Researcher: The target is a DUF4258 domain-containing protein from the Telluria group, possibly a single domain of it: MTTKQARKRTQLSKQQLEAYIRAESLDSQNVFFTNHVKQQMRKRHISVACVISTLREGRIKRTPEPNTMLGTLECRMEHYCTGHNVGVVVAISDDVPDLVLVTAMYI

The starting design is an 88-residue minibinder: NAAEARLSEKQLESLRILFGQGQAFLRALKRVMREHPRAEFEELMRRTVASAPPGERERFERSAERYARFKDFAGLTVPEFRALVEAD

Here is the predicted structure of the unmutated complex.
Amino acid sequence: MTTKQARKRTQLSKQQLEAYIRAESLDSQNVFFTNHVKQQMRKRHISVACVISTLREGRIKRTPEPNTMLGTLECRMEHYCTGHNVGVVVAISDDVPDLVLVTAMYI
Amino acid sequence: NAAEARLSEKQLESLRILFGQGQAFLRALKRVMREHPRAEFEELMRRTVASAPPGERERFERSAERYARFKDFAGLTVPEFRALVEAD
């Protein structure tokens, strides 16, 4: 398949990861909202629009965390939205383009 | 469910990622589990991979490998694994 989405995502810089997440989030079919993240969004009153804006325009400020057992990298995108700083933790993998939303919170 | 209660927060997070990484695989696995209620883990994985739509075989194989690693990581029995999948 293409080398740009392959086995090297875990070695990308923060800026490259931001660009990847922003690009993949443009296609809503690439963004998977887990039942957990939906429950957290409801509980915390975080809108889908804020989550999507955070994926498309956000920044990574904390060091991404690898999950070597699954072959994924957990990135927290942060974005100021509707009067709050919003964080969205997204898991990415080398095997598929899907962005798996792990959780969302106000910071 | 009793299986979820045994998992650490890190294991639960990994489970959510695992289920989210391949919704087509998860749906197929649920179907295979219904069709083969006594199948052990290896057979469940084999049948689910075999059911992959055209062009999806490699993705299904990778998903099966991740499911196997998670099951070992979490120390799940086959009944516990089934319960977690069915509860999603």

What is the site like?

Modeller: It includes the target's strand residues Asn67, Thr72, Glu74, Ala91 and Val100 to Val102, and a helical stretch from Asn35 to Val37. Target loops add Phe32, Thr34, Met69, Leu70, Ser93, Asp95, Val96 and Asp98. The binder faces it mainly with helices 2 and 5. All structures and binding effects here are computed, so experiments might show something different.

Researcher: With the starting design as the template, what does p.Leu18Phe/p.Phe70Met do?

Modeller: Predicted binding is greatly reduced. In the template, binder Leu18 on helix 2 grazes target Leu70, and binder Phe70 on helix 5 rests against target Met69. The variant has no reliable placement, so its contacts cannot tell us which mutation is responsible.

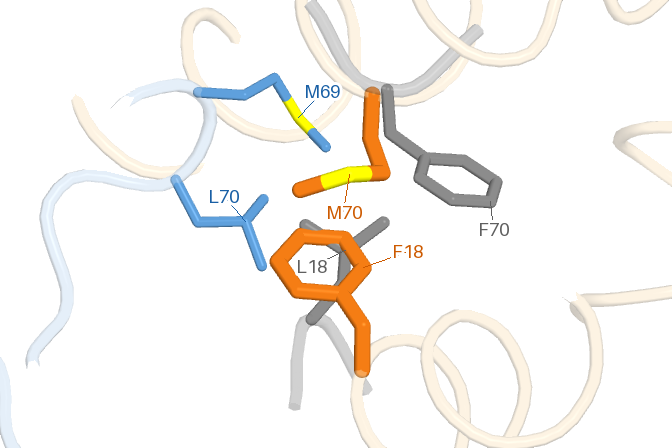
Mutations p.Leu18Phe/p.Phe70Met are overlaid on the template's pose, with old side chains gray, new ones orange, and target Met69 and Leu70 blue. These views use one predicted model apiece and draw its polar contacts as dashes; only those that persist from model to model count as bonds in the text.

Researcher: What about p.Arg16Tyr/p.Arg66Leu?

Modeller: This improves predicted binding and becomes the template. On helix 2, binder Arg16 lay against target His36, whereas Tyr16 covers Thr34 too. On helix 5, binder position 66 trades a salt bridge with target Asp95 for packing against target Leu70. Added nonpolar contact may outweigh the lost charge pair, though neither mutation is tested alone.

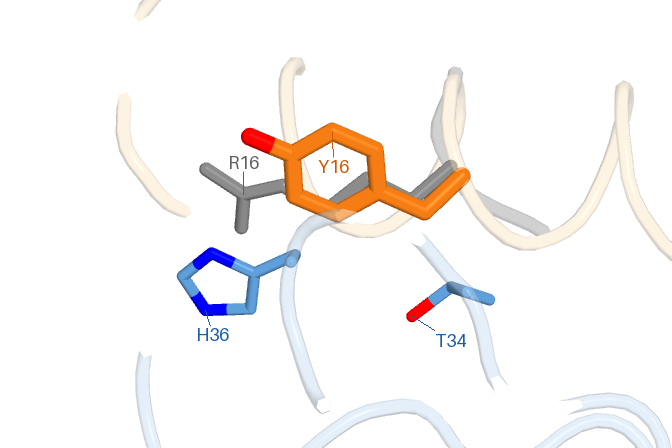
Mutation p.Arg16Tyr is shown beside target Thr34 and His36.

Researcher: And p.Tyr16Lys/p.Gly20Val?

Modeller: Predicted binding drops sharply, and no dependable pose emerges. The variant removes the binder ring that covered target Thr34 and His36. It also adds a branched side chain on helix 2 where binder Gly20 just brushed target Phe32 and Val100. Either lost packing or crowding could explain it.

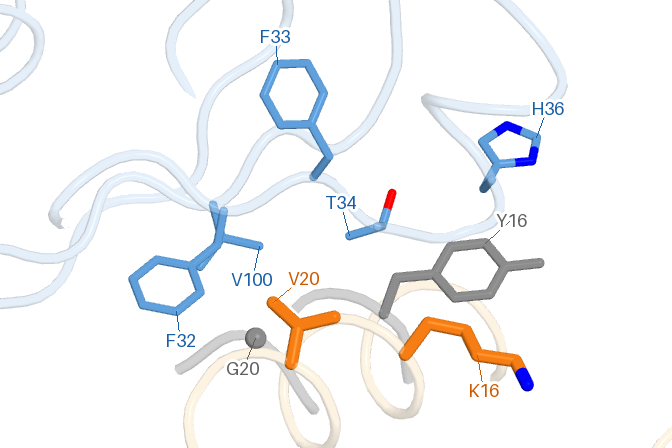
Mutations p.Tyr16Lys/p.Gly20Val appear with target Phe32, Thr34, His36 and Val100.

Researcher: How does p.Glu13Leu/p.Tyr16Ile/p.Gln21Arg fare?

Modeller: Predicted binding is improved, so all three helix 2 mutations enter the template. Binder Leu13 keeps the contact with target Val102 while removing a negative charge near target Glu74. Binder Ile16 meets target His36 and Val37 instead of Thr34 and His36. Binder Gln21 lay against target Val96 and Val100, while Arg21 forms a salt bridge with Asp95. Target His36 also gains a hydrogen bond from binder Glu4 and packing from binder Leu12. Better charge matching plausibly contributes, but the credit cannot be divided.

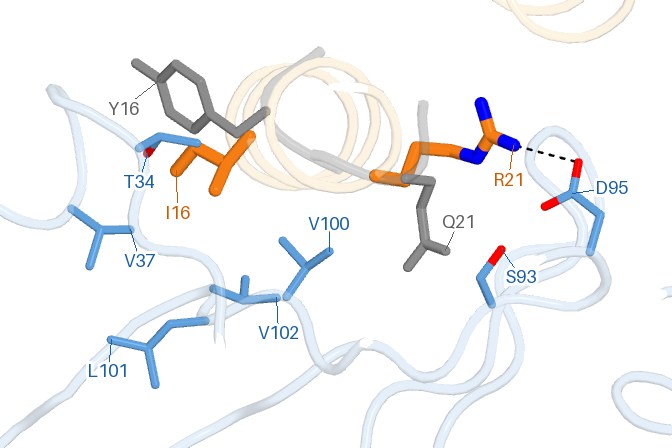
Mutations p.Tyr16Ile/p.Gln21Arg are drawn with target Thr34, Val37, Asp95 and Val100.

Researcher: What happens with p.Ile16Arg/p.Gly20Ala?

Modeller: There is a large reduction in predicted binding, and the binder's position becomes uncertain. Arginine brings charge where binder Ile16 packed against target His36 and Val37. Alanine adds a methyl group where binder Gly20 skimmed target Phe32, Thr34 and Val100. Either could disturb the fit.

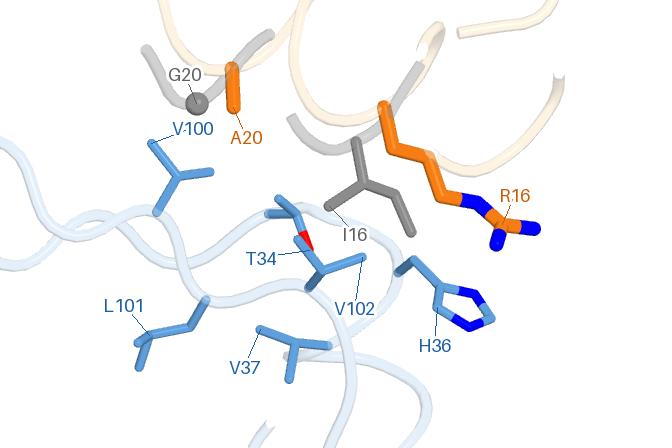
Mutations p.Ile16Arg/p.Gly20Ala are shown near target Thr34, His36, Val37 and Val100.

Researcher: And p.Lys10Tyr/p.Arg21Ala/p.Phe70Tyr?

Modeller: Predicted binding falls steeply, with no trustworthy pose. In the template, binder Lys10 has no steady partner, Arg21 pairs with target Asp95, and Phe70 lightly touches target Met69. Alanine cannot keep that salt bridge, but either tyrosine may also matter.

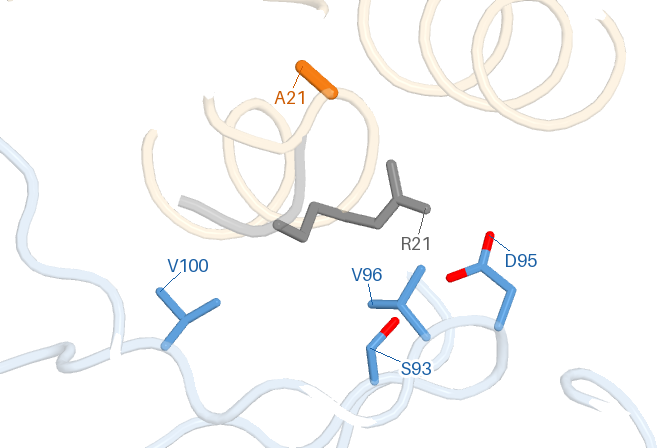
Mutation p.Arg21Ala is overlaid on the template's pose near target Ser93, Asp95, Val96 and Val100.

Researcher: What does p.Gly20Ala do alone?

Modeller: It greatly reduces predicted binding. Binder Gly20 sits just against target Phe32, Thr34 and Val100, and one added methyl leaves no reliable pose. Alanine usually stabilizes a helix relative to glycine, so I infer a lack of room. That could also account for the earlier losses involving this position.

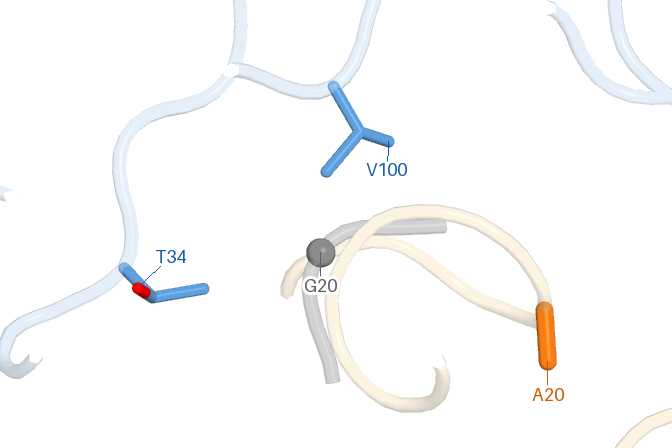
Mutation p.Gly20Ala is superimposed on the template's pose beside target Thr34 and Val100.

Researcher: How about p.Lys10Arg/p.Ile16Arg?

Modeller: Predicted binding is reduced, despite several new contacts. Binder Arg10, unlike the lysine, forms salt bridges with target Glu65 and Glu74 and a hydrogen bond to the Pro66 backbone. Binder Arg16 hydrogen-bonds to target His36 and packs against it and Val102, leaving Val37. Binder Leu13 also reaches target Glu74, but binder Glu4 and Leu12 both lose target His36. The new polar contacts may not repay the cost of shedding water.

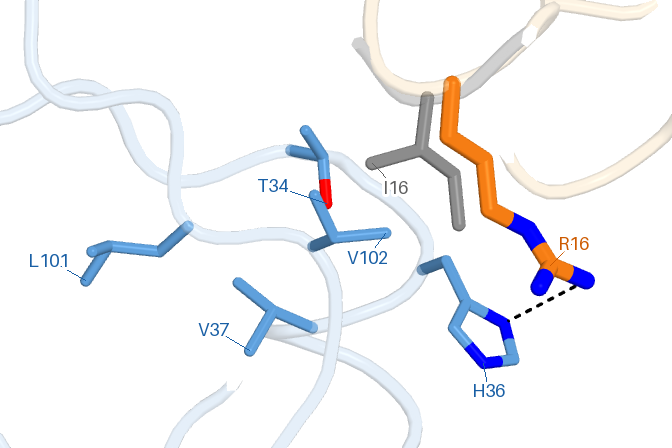
Mutation p.Ile16Arg appears among target Thr34, His36, Val37 and Val102.

Researcher: What comes of p.Phe70Leu/p.Phe73Tyr?

Modeller: The pair reduces predicted binding. Both new helix 5 side chains pack against target Met69, which binder Phe73 already did and Phe70 only marginally did. Elsewhere, binder Glu4 and Leu12 lose target His36, and binder Ile16 loses target Val37. Repacking at Met69 may shift the binder across the site.

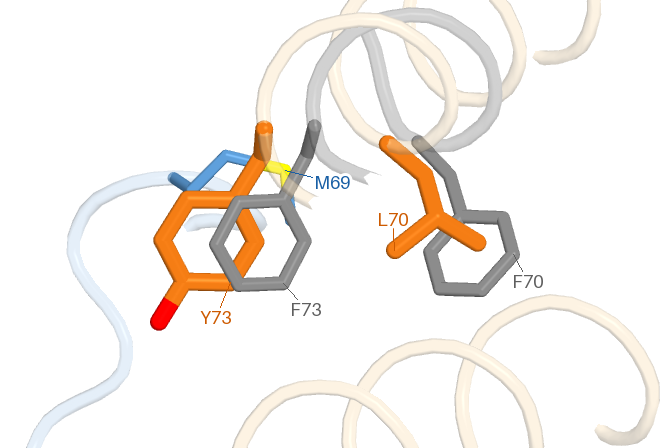
Mutations p.Phe70Leu/p.Phe73Tyr are drawn beside target Met69.

Researcher: And p.Glu4Ala/p.Arg21Met/p.Asp88Gly?

Modeller: Predicted binding is essentially unchanged, and the template stays. Binder Ala4 on helix 1 gives up the hydrogen bond to target His36, and terminal Gly88 loses a backbone hydrogen bond to target Asn35. Binder Met21 packs against target Thr72 instead of pairing with Asp95. Binder Leu18 and Phe70 gain packing, while Leu12, Leu13 and Ile16 lose some. These changes may offset each other, and the Arg21 salt bridge appears replaceable here.

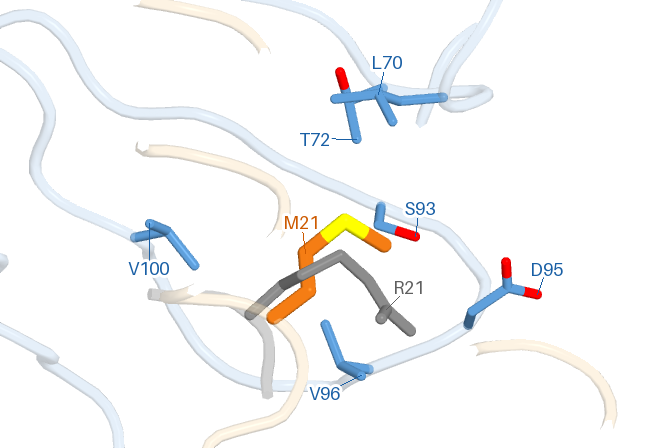
Mutation p.Arg21Met is shown with target Leu70, Thr72, Asp95 and Val100.

Researcher: What is the result of p.Ser14Arg/p.Asp88Gln?

Modeller: Reduced predicted binding. Binder Ser14 hydrogen-bonded to target Asn67, whereas Arg14 lies along target Met69 and Leu70. Binder Gln88 only grazes target Asn35, without the earlier backbone bond. Binder Phe70 gains packing against target Met69, but Glu4 loses its bond to target His36. The added packing seems not to compensate for the hydrogen bonds.

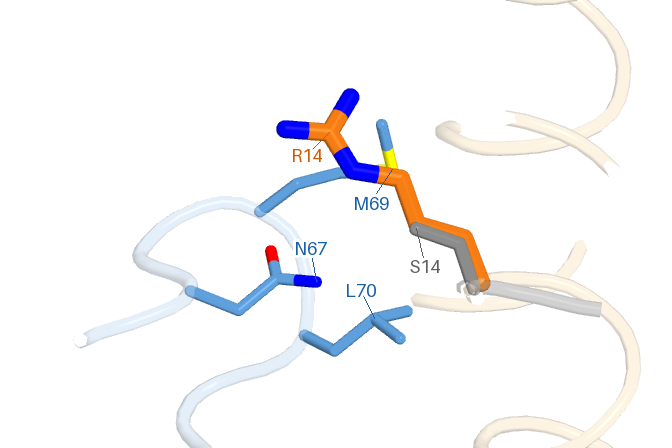
Mutation p.Ser14Arg appears beside target Asn67, Met69 and Leu70.

Researcher: How does p.Ile17Val/p.Leu18Ile/p.Phe73Tyr compare?

Modeller: Its predicted binding is lower than the template's. Binder Ile17 on helix 2 spans target Leu70, Thr72, Glu74, Ala91 and Val102, but the shorter valine keeps only Leu70 and Ala91. Binder Ile18 packs more fully against target Leu70, Tyr73 retains target Met69, and Gln23 gains a hydrogen bond to the target's Phe33 backbone. An underfilled pocket is plausible, although Tyr73 was also in an earlier variant with reduced predicted binding.

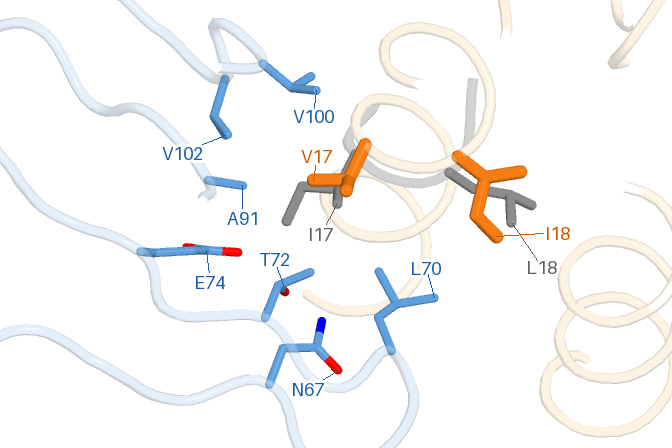
Mutations p.Ile17Val/p.Leu18Ile are shown with target Leu70, Thr72, Glu74, Ala91 and Val102.

Researcher: What about p.Arg21Gln/p.Arg62Glu?

Modeller: Predicted binding is much reduced, with no settled pose. In the template, binder Arg21 and helix 5's Arg62 both form salt bridges with target Asp95. The variant removes both positive charges and introduces a negative one, which may repel that aspartate.

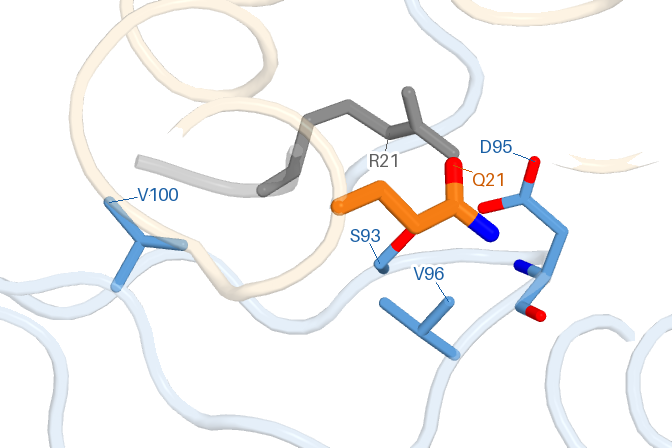
Mutation p.Arg21Gln is laid over the template's pose near target Ser93, Asp95, Val96 and Val100.

Researcher: And p.Leu13Asn?

Modeller: This single mutation improves predicted binding and joins the template. Binder Asn13 rests against target Val102 just as leucine did, so the contacts do not explain the gain.

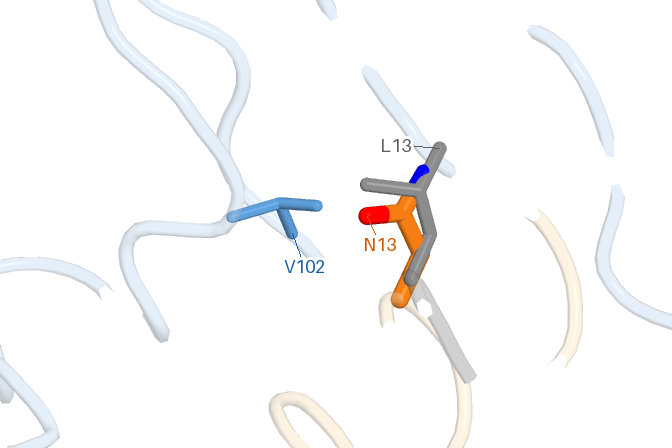
Mutation p.Leu13Asn is drawn next to target Val102.

Researcher: What does p.Lys10Arg/p.Asp88Gln give?

Modeller: Improved predicted binding, and both mutations are kept. Binder position 10 has no steady contact before or after. Binder Gln88 keeps a hydrogen bond to the target's Asn35 backbone, loses the one from its own backbone, and adds packing against target Thr34. Binder Ile16 also reaches Thr34, and Gln23 on helix 3 bonds to target Asp98, while binder Glu4 loses its bond to target His36. Both mutations appeared earlier in variants with reduced predicted binding, so the accompanying residues seem to matter.

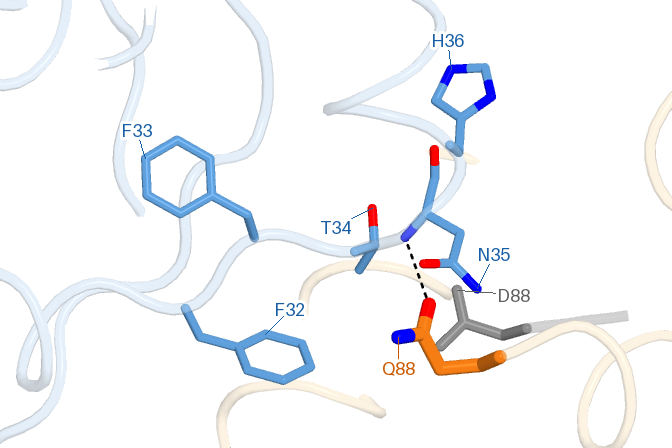
Mutation p.Asp88Gln appears alongside target Phe32 through His36.

Researcher: How about p.Glu4Asp/p.Arg62Phe?

Modeller: Predicted binding is strongly reduced. Binder position 4 loses its faint contact with target His36, and Phe62 merely brushes target Asp95, where arginine made a salt bridge. Binder Ile16 loses target Val37, and binder Gln23 and Gln88 lose their hydrogen bonds. The missing charge pair seems the likelier cause, though it is not isolated.

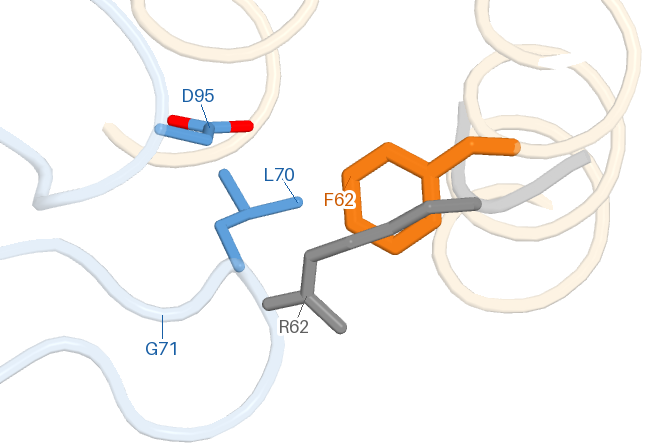
Mutation p.Arg62Phe is shown with target Leu70, Gly71 and Asp95.

Researcher: And p.Leu12His/p.Ser14Asn/p.Gly20Leu?

Modeller: A large loss of predicted binding follows, and the variant cannot be placed reliably. In the template, binder Leu12 packs against target His36, Ser14 bonds to target Asn67, and Gly20 skims target Phe32 and Val100. Since even alanine is poorly tolerated at position 20, leucine could suffice to explain this, leaving the other mutations unresolved.

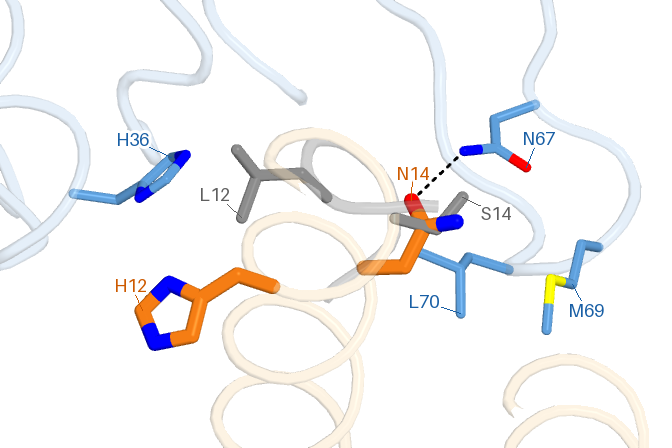
Mutations p.Leu12His/p.Ser14Asn are drawn with target His36, Asn67, Met69 and Leu70.

Researcher: Which design is best overall?

Modeller: The one carrying p.Lys10Arg/p.Glu13Asn/p.Arg16Ile/p.Gln21Arg/p.Arg66Leu/p.Asp88Gln. Its predicted binding is greatly improved over the start, and its interface is modelled with confidence. Its sequence is: NAAEARLSERQLNSLIILFGRGQAFLRALKRVMREHPRAEFEELMRRTVASAPPGERERFERSAELYARFKDFAGLTVPEFRALVEAQ

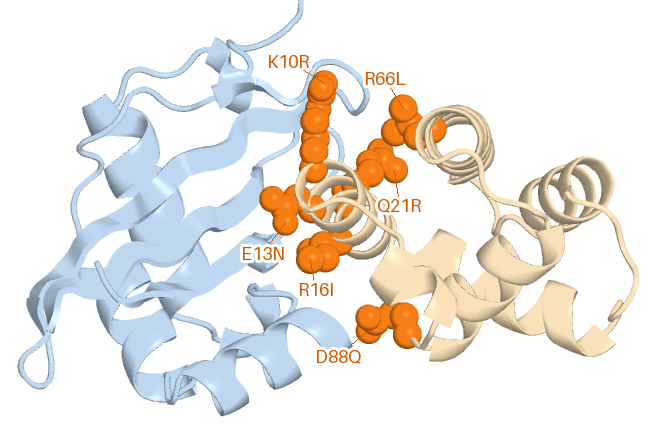
The whole complex shows the target in pale blue and the binder in pale orange, with side chains that differ from the start as orange spheres.

Researcher: So what does this target want from a binder?

Modeller: The predictions favor a closely fitting helix 2. That means glycine at binder position 20, isoleucine at 17 against the target's strands and Leu70, and isoleucine at 16 against target Thr34, His36 and Val37. Binder Leu12 covers target His36, and the small Ser14 bonds to target Asn67. At binder position 13, neutral, polar asparagine is preferred to leucine.

Around that helix, they favor positive charge near target Asp95, from binder Arg62 and the seemingly more replaceable Arg21. Nonpolar binder Leu66 and Phe73 cover target Leu70 and Met69, respectively. Binder Gln23 hydrogen-bonds to target Asp98, Arg69 to the target's Met69 backbone, and Ala87 and Gln88 to target Asn35.

The clearest thing to avoid is any side chain larger than glycine's at binder position 20. With less certainty, because the mutations came in groups, the predictions also disfavor positive charge at 16, a shorter side chain at 17, a larger one at 14, and losing arginine at 62.